# Mutational analysis of a minibinder against an Fe/B12 periplasmic-binding domain

The target is the Fe/B12 periplasmic-binding domain-containing protein of *Chroogloeocystis siderophila*.

Target sequence: MGKTCVPLNPQRVVTIDPFSLENVLAFGIQPVGVAASSDWLEDRDYLRDSLLNIETVGDFTQPSLEKILTLKPDLILGLTEDKKIYSQLMQIAPTILFDFASSGQWKDILMHNAETLGMTDVANQLMMAYSEALLKVE

Starting minibinder sequence: GFSEKDIKDYLNEIATYKDKDDGDEYLAFYAILKDDDDDDSYIIVFFFYNLKNKTLKRKIKRL

Modelled complex:
């Protein structure tokens, strides 16, 4: 979504979609705020400790611009589902909305967020662990 | 049953976390699969892969 200049070493990341939320946590980065829907979290109680001290900025379908603004982020990550508020988000901080068409794009989102955050080695290790885990599913 | 190909085509997100009870780090992911006993229904299977000892757990949620 548009061309955005991203800071080289973001310190105050906000995520507003579920893929970016989990990606940022898996990279070992603590976001300053996350949008999160309570019904989505009910199935993912394993994230509870990771999110304990992180501000909630609305749910995935209605992120709170006011709460995001008060957190003074230096980077906002989301999907094009939030394109309607893109210009308002850009007034707060550099904003990247990944062009999301289907859930099958989760690997593309992971690598995109990794490239944005300088975490491609970590993302590659996560994909290797995922491939290893799939061998045990059968 | 299900296969690696079915999971690969349906996976939607991946996470890591540290389990507070055993202190180990896990990889979490899920798949949406057809119920073996009901052709018209689907289940969500959450997988939890222990990155230290390489064991896999699963939790089934019926849709």
């Amino acid at each position: 979504m548009g061309k955005t200049c991203v800071p080289l070493n973001p310190q105050r990341v906000v995520t507003i979609d579920p893929f970016s939320l989990e990606n940022v946590l898996a990279f070992g980065i603590q976001p300053v705020g996350v949008a999160a829907s309570s019904d989505w979290l009910e199935d993912r109680d394993y994230l509870r400790d990771s999110l304990l001290n992180i501000e909630t900025v609305g749910d995935f379908t209605q992120p709170s611009l006011e709460k995001i603004l008060t957190l003074k982020p230096d980077l906002i990550l989301g999907l094009t589902e939030d394109k309607k508020i893109y210009s308002q988000l850009m007034q707060i901080a550099p904003t990247i909305l990944f062009d999301f068409a289907s859930s099958g794009q989760w690997k593309d989102i992971l690598m995109h967020n990794a490239e944005t955050l300088g975490m491609t080695d970590v993302a590659n290790q996560l994909m290797m662990a995922y491939s290893e885990a799939l061998l045990k599913v059968e | 049953g299900f296969s690696e190909k079915d999971i690969k085509d349906y996976l939607n997100e991946i996470a890591t976390y540290k389990d507070k009870d055993d202190g180990d780090e896990y990889l979490a992911f899920y798949a949406i699969l057809k119920d073996d006993d009901d052709d018209d229904s689907y289940i969500i299977v959450f997988f939890f892969y222990n990155l230290k000892n390489k064991t896999l757990k699963r939790k089934i949620k019926r849709l």

All structures and binding outcomes described here are computational predictions, and none has been measured.

## E4L/L56I

The E4L/L56I mutant is predicted to bind about as well as the template (the best design so far), which is retained. In the binder's first helix, Glu4 contacts target Leu134 and hydrogen-bonds through the backbone to Glu138, whereas leucine only grazes Val137. In strand 4, isoleucine loosens the contact that binder Leu56 makes with target Lys136 and Val137. Removing the repulsion between the glutamates may offset these losses.

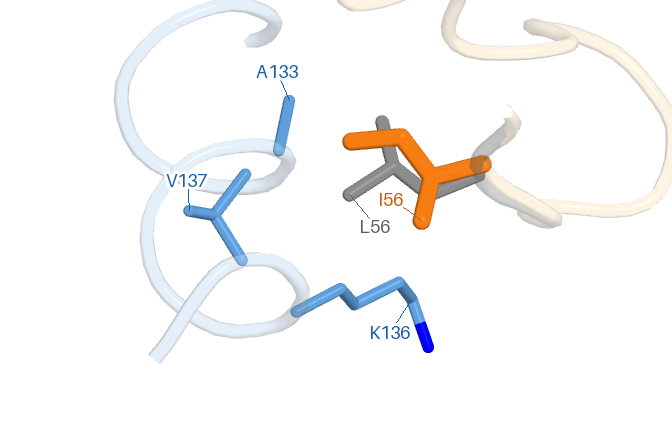
L56I beside target Ala133, Lys136 and Val137, with the old side chain gray, the new one orange and target residues blue. Throughout, dashed lines are the polar contacts of just the one model drawn; the description keeps to bonds found in a majority of the models.

## F47Y

F47Y leaves predicted binding essentially unchanged and is not adopted. Either ring in binder strand 3 rests against target Val137, so the added hydroxyl appears to be tolerated without finding a partner.

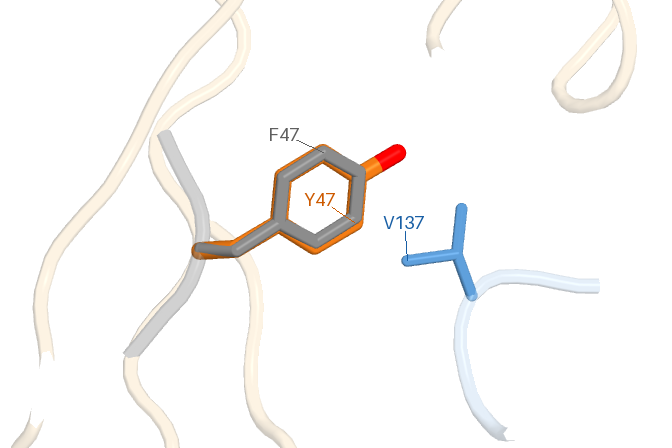
F47Y with target Val137.

## Y49F

Y49F has no appreciable effect on predicted binding, and the template stands. Binder Tyr49, in strand 3, lies against target Glu132, Ala133 and Lys136 and hydrogen-bonds to Glu132. Phenylalanine gives up that bond and the Lys136 contact, suggesting that the hydroxyl is dispensable.

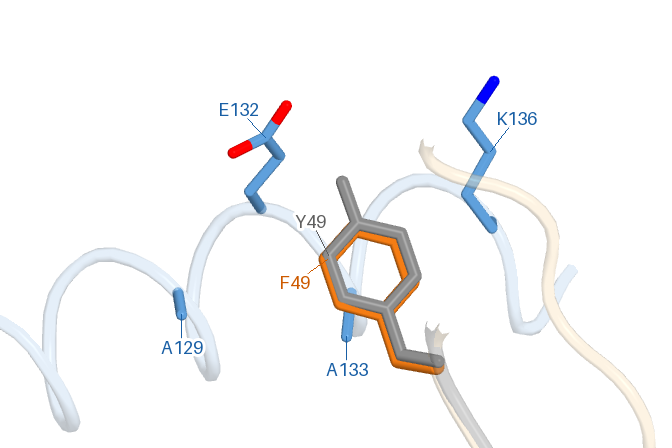
Y49F with target Ala129, Glu132, Ala133 and Lys136.

## F47K/Y49V

F47K/Y49V is predicted to impair binding severely and is discarded. Binder Lys47 loses the contact with target Val137 and just reaches Leu134, while Val49 retains only Ala133. Replacing both rings probably strips nonpolar cover from the target's C-terminal helix, although the damage cannot be assigned to either mutation.

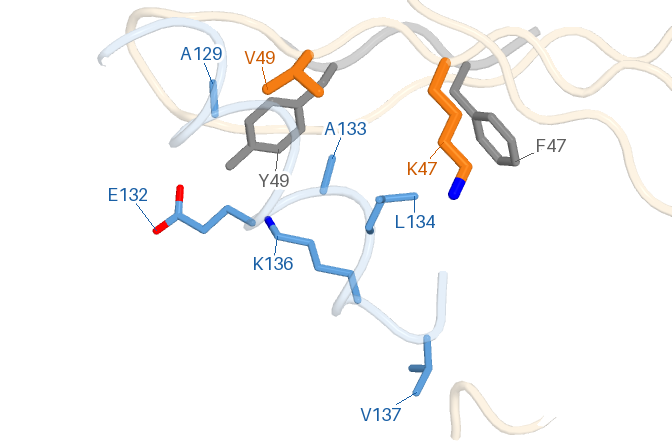
F47K/Y49V with target Ala129, Glu132, Ala133, Leu134, Lys136 and Val137.

## L11T/Y49F

L11T/Y49F is predicted to improve binding and becomes the template. In the binder loop before strand 1, threonine preserves leucine's contacts with target Trp106 and Tyr130, including a backbone hydrogen bond to Trp106, and adds a hydrogen bond to Tyr130. Binder Phe49 again lacks the bond to target Glu132. Because Y49F alone is neutral, the gain probably comes from Thr11, whose hydroxyl suits the polar edge of a tyrosine.

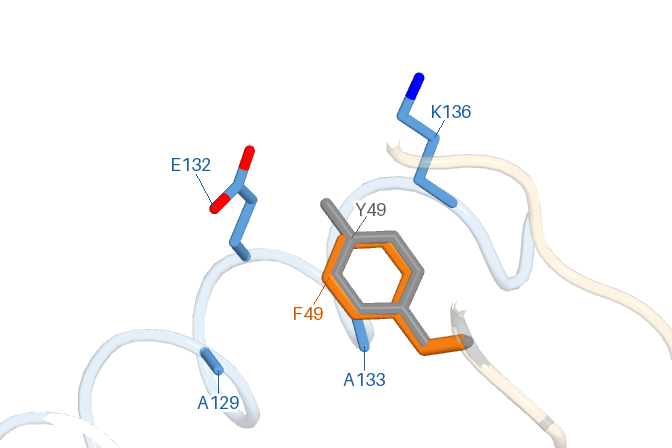
Y49F with target Ala129, Glu132, Ala133 and Lys136.

## K20D/F29M

With K20D/F29M, predicted binding is greatly impaired, and the mutant is dropped. It cannot be placed reliably on the target, so only the old contacts offer clues. Binder loop residue Lys20 lies near target Asp49, which could repel an aspartate. Binder Phe29, in strand 2, sits against target Tyr130 and Ala133, where flexible methionine may substitute poorly for a flat ring.

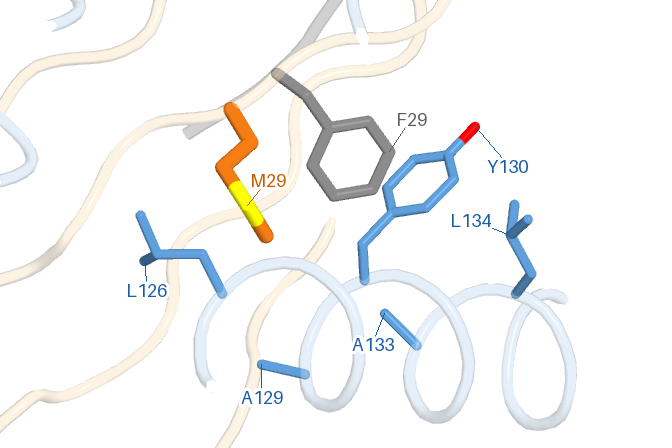
F29M with target Leu126, Ala129, Tyr130, Ala133 and Leu134.

## E4D/L51A

E4D/L51A is predicted to impair binding, so the template is kept. The shorter binder Asp4 loses glutamate's contacts with target Leu134 and Glu138, and loop residue Ala51 loses leucine's light contact with target Ala129. Either shortening could be responsible.

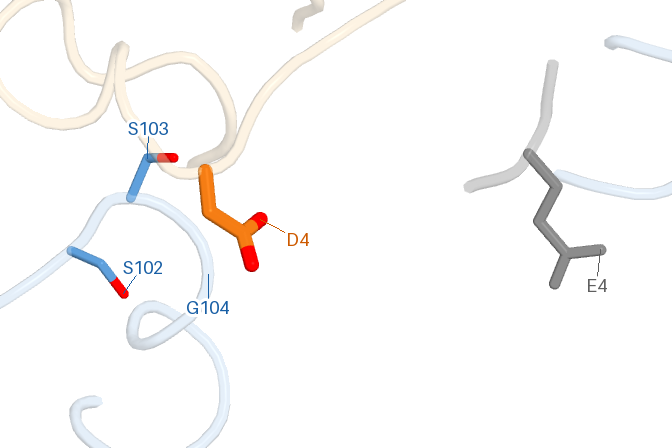
E4D, with the old binder laid onto the new pose, and target Ser102, Ser103 and Gly104.

## K59R

Predicted binding is about the same with K59R, which is not carried forward. Lys59 in binder strand 4 has no persistent partner, whereas arginine forms a salt bridge with target Asp45. Hydrogen bonds from binder Asn12 to target Ser103 and from binder Lys54 to target Lys136 disappear, perhaps cancelling the benefit.

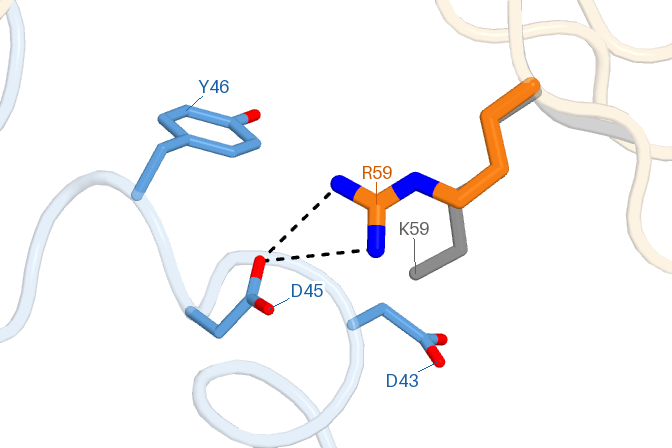
K59R with target Asp43, Asp45 and Tyr46.

## F29A

F29A is predicted to impair binding sharply and is rejected. Binder Ala29 still meets target Tyr130 but no longer reaches Ala133, and binder Ile7 loses target Leu134. New contacts from binder Ile14 and Lys20 do not compensate. This single mutation points to Phe29 as an anchor that fills space against the target helix and may also support the binder's fold.

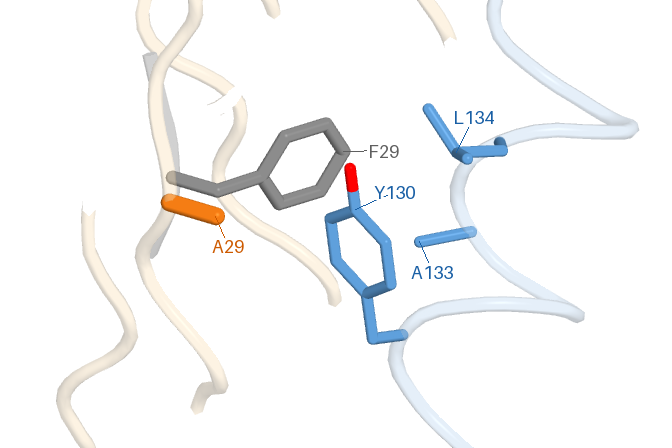
F29A with target Tyr130, Ala133 and Leu134.

## S3W/K8V

S3W/K8V makes little difference to predicted binding, and the template remains. Near the binder's N-terminus, Trp3 merely brushes target Val137, much as serine does, so its bulk finds little use. In helix 1, Val8 loses lysine's contact with target Leu134, which therefore seems nonessential.

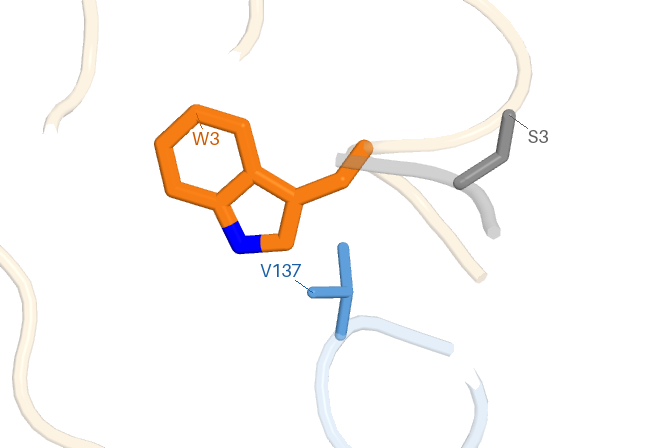
S3W, with the old binder laid onto the new pose, and target Val137.

## K8R/I14S

A large impairment of binding is predicted for K8R/I14S, which is set aside. No dependable bound arrangement emerges. In the template, binder Lys8 touches target Leu134, and Ile14 in strand 1 nestles against target Trp106 and Tyr130. Putting a small polar serine against these rings is a likelier cause than the conservative arginine substitution, but neither is tested alone.

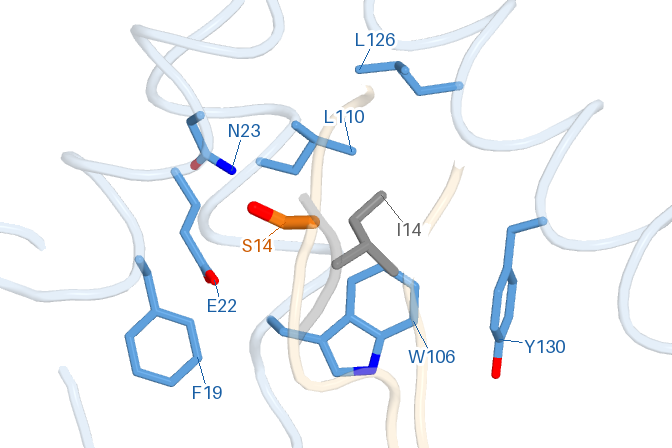
I14S, with the mutant laid onto the template's pose, and target Phe19, Glu22, Asn23, Trp106, Leu110, Leu126 and Tyr130.

## E13N

E13N is predicted to improve binding and is adopted as the template. Glu13 in binder strand 1 forms a salt bridge with target Arg44 but lies close to the like-charged Glu22. Asparagine keeps the contact with target Phe19 and hydrogen-bonds to Glu22. Binder Tyr30 also gains a hydrogen bond to Glu22 and a contact with Arg44. Relieving the repulsion apparently outweighs losing the salt bridge and the bonds from binder Thr11 and Asn12 to target Trp106 and Ser103.

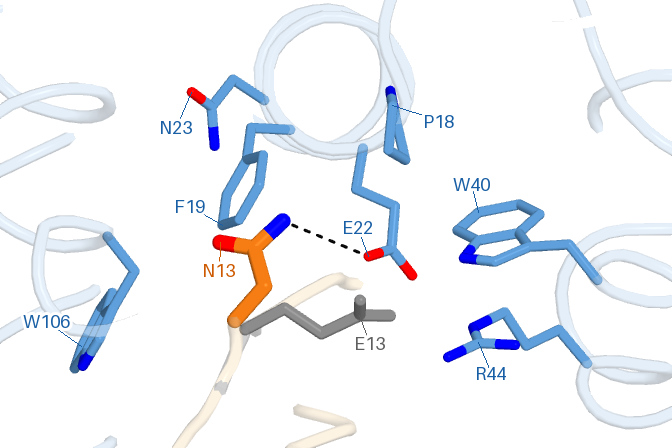
E13N with target Pro18, Phe19, Glu22, Asn23, Trp40, Arg44 and Trp106.

## K5E/F47Y

K5E/F47Y neither improves nor impairs predicted binding appreciably, and is not kept. Position 5 in the binder's helix makes no lasting target contact with either charge, while binder Tyr47 preserves the contact with target Val137.

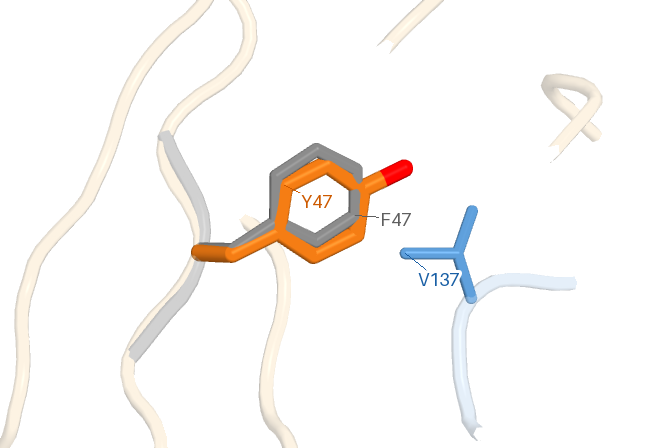
F47Y with target Val137.

## E4L

On its own, E4L is predicted to impair binding, leaving the template in place. Binder Leu4 trades contacts with target Leu134 and Glu138 for one with Val137. Glutamate may position the helix better despite the neighboring negative charge. However, E4L/L56I is neutral on the starting design, so the cost seems to depend on context.

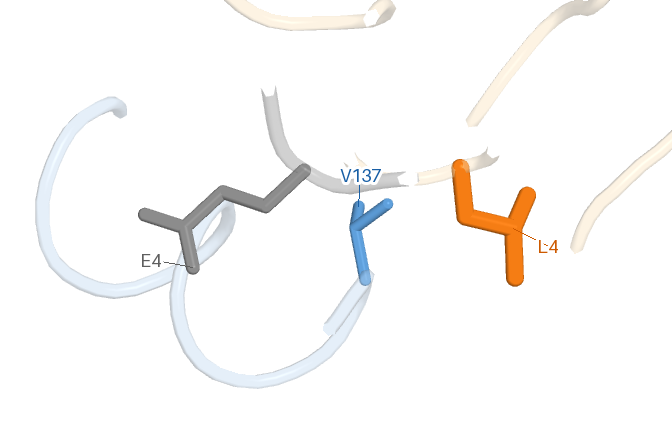
E4L, with the old binder laid onto the new pose, and target Val137.

## Y17L/K20R

Y17L/K20R is predicted to impair binding markedly and goes no further. Leucine in binder strand 1 still touches target Tyr46, as Tyr17 does, and binder Arg20 turns a marginal contact with target Asp49 into a salt bridge. Binder Ala15 loses target Glu22, but the contacts do not readily explain so large a decline. Loss of the aromatic pairing with Tyr46 is one possibility.

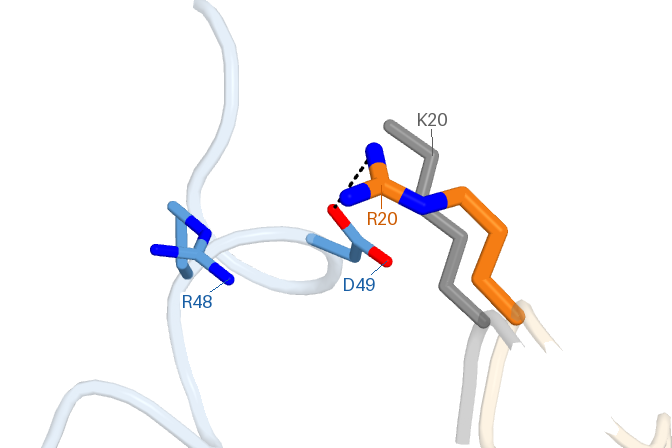
K20R with target Arg48 and Asp49.

## F47Y

On the current template, F47Y is predicted to be neutral and is not retained. Binder Tyr47 again meets target Val137. Binder Glu4 loses its contacts with target Glu138 at no evident cost, which cautions against using those contacts alone to explain the mutants at position 4.

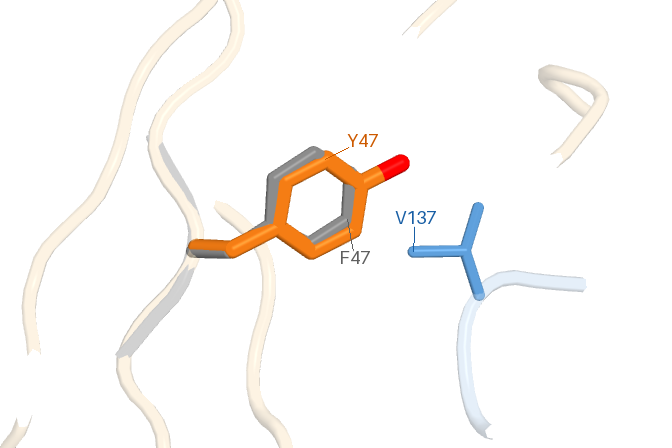
F47Y with target Val137.

## T16V

No clear change in binding is predicted for T16V, so the template keeps threonine. Valine, similar in shape, maintains the contact from binder strand 1 to target Ala26 and adds one with Leu126. This site appears to accept either small branched side chain.

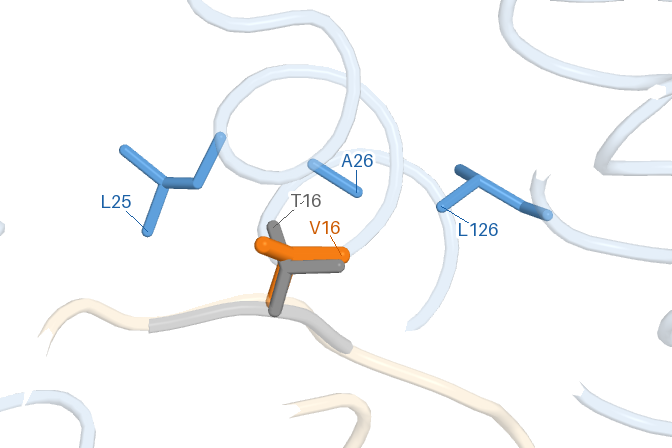
T16V with target Leu25, Ala26 and Leu126.

## F49H/K54N

For F49H/K54N, the prediction is a severe impairment of binding, and the mutant is rejected. Its position on the target is uncertain. In the template, binder Phe49 covers target Glu132, Ala133 and Lys136, and Lys54 in strand 4 forms a salt bridge with Glu132. A smaller, more polar ring and a lost positive charge could both weaken this patch.

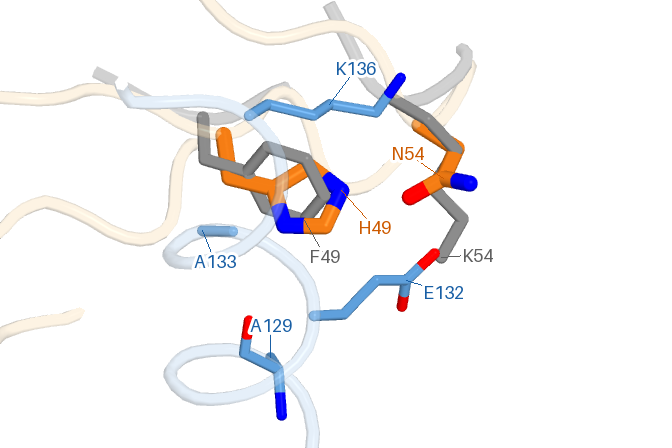
F49H/K54N, with the mutant laid onto the template's pose, and target Ala129, Glu132, Ala133 and Lys136.

## The final design

The best design carries L11T/E13N/Y49F. It is predicted to bind far better than the starting design, and its interface is modelled with confidence.

Final sequence: GFSEKDIKDYTNNIATYKDKDDGDEYLAFYAILKDDDDDDSYIIVFFFFNLKNKTLKRKIKRL

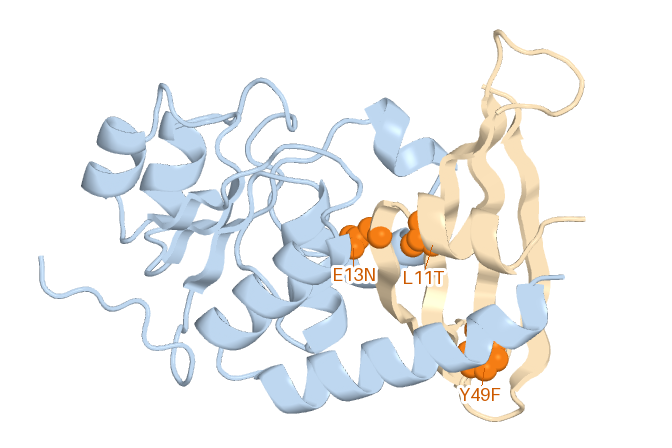
The final complex, with the target pale blue, the binder pale orange and side chains that differ from the start shown as orange spheres.

## What the target wants from a binder

The predictions favor substantial nonpolar cover over the target's C-terminal helix, from Tyr130 to Val137, and the adjacent Trp106. The clearest requirement is at binder position 29, where phenylalanine is strongly preferred to alanine. Paired mutations also argue, less directly, for a hydrophobic residue at 14, phenylalanine or tyrosine at 47 and 49, Lys54 opposite target Glu132, and Tyr17 against target Tyr46.

The predicted gains come with small, neutral hydrogen-bonding residues: binder Thr11 beside target Tyr130 and binder Asn13 beside target Glu22. Glutamate is best kept at binder position 4, while positions 3, 5, 16 and 59 tolerate the substitutions tried. The models disfavor an acidic residue facing target Glu22 and mutants that shrink the large nonpolar side chains or make them polar. New salt bridges to target Asp45 or Asp49 bring no predicted improvement in the mutants that form them.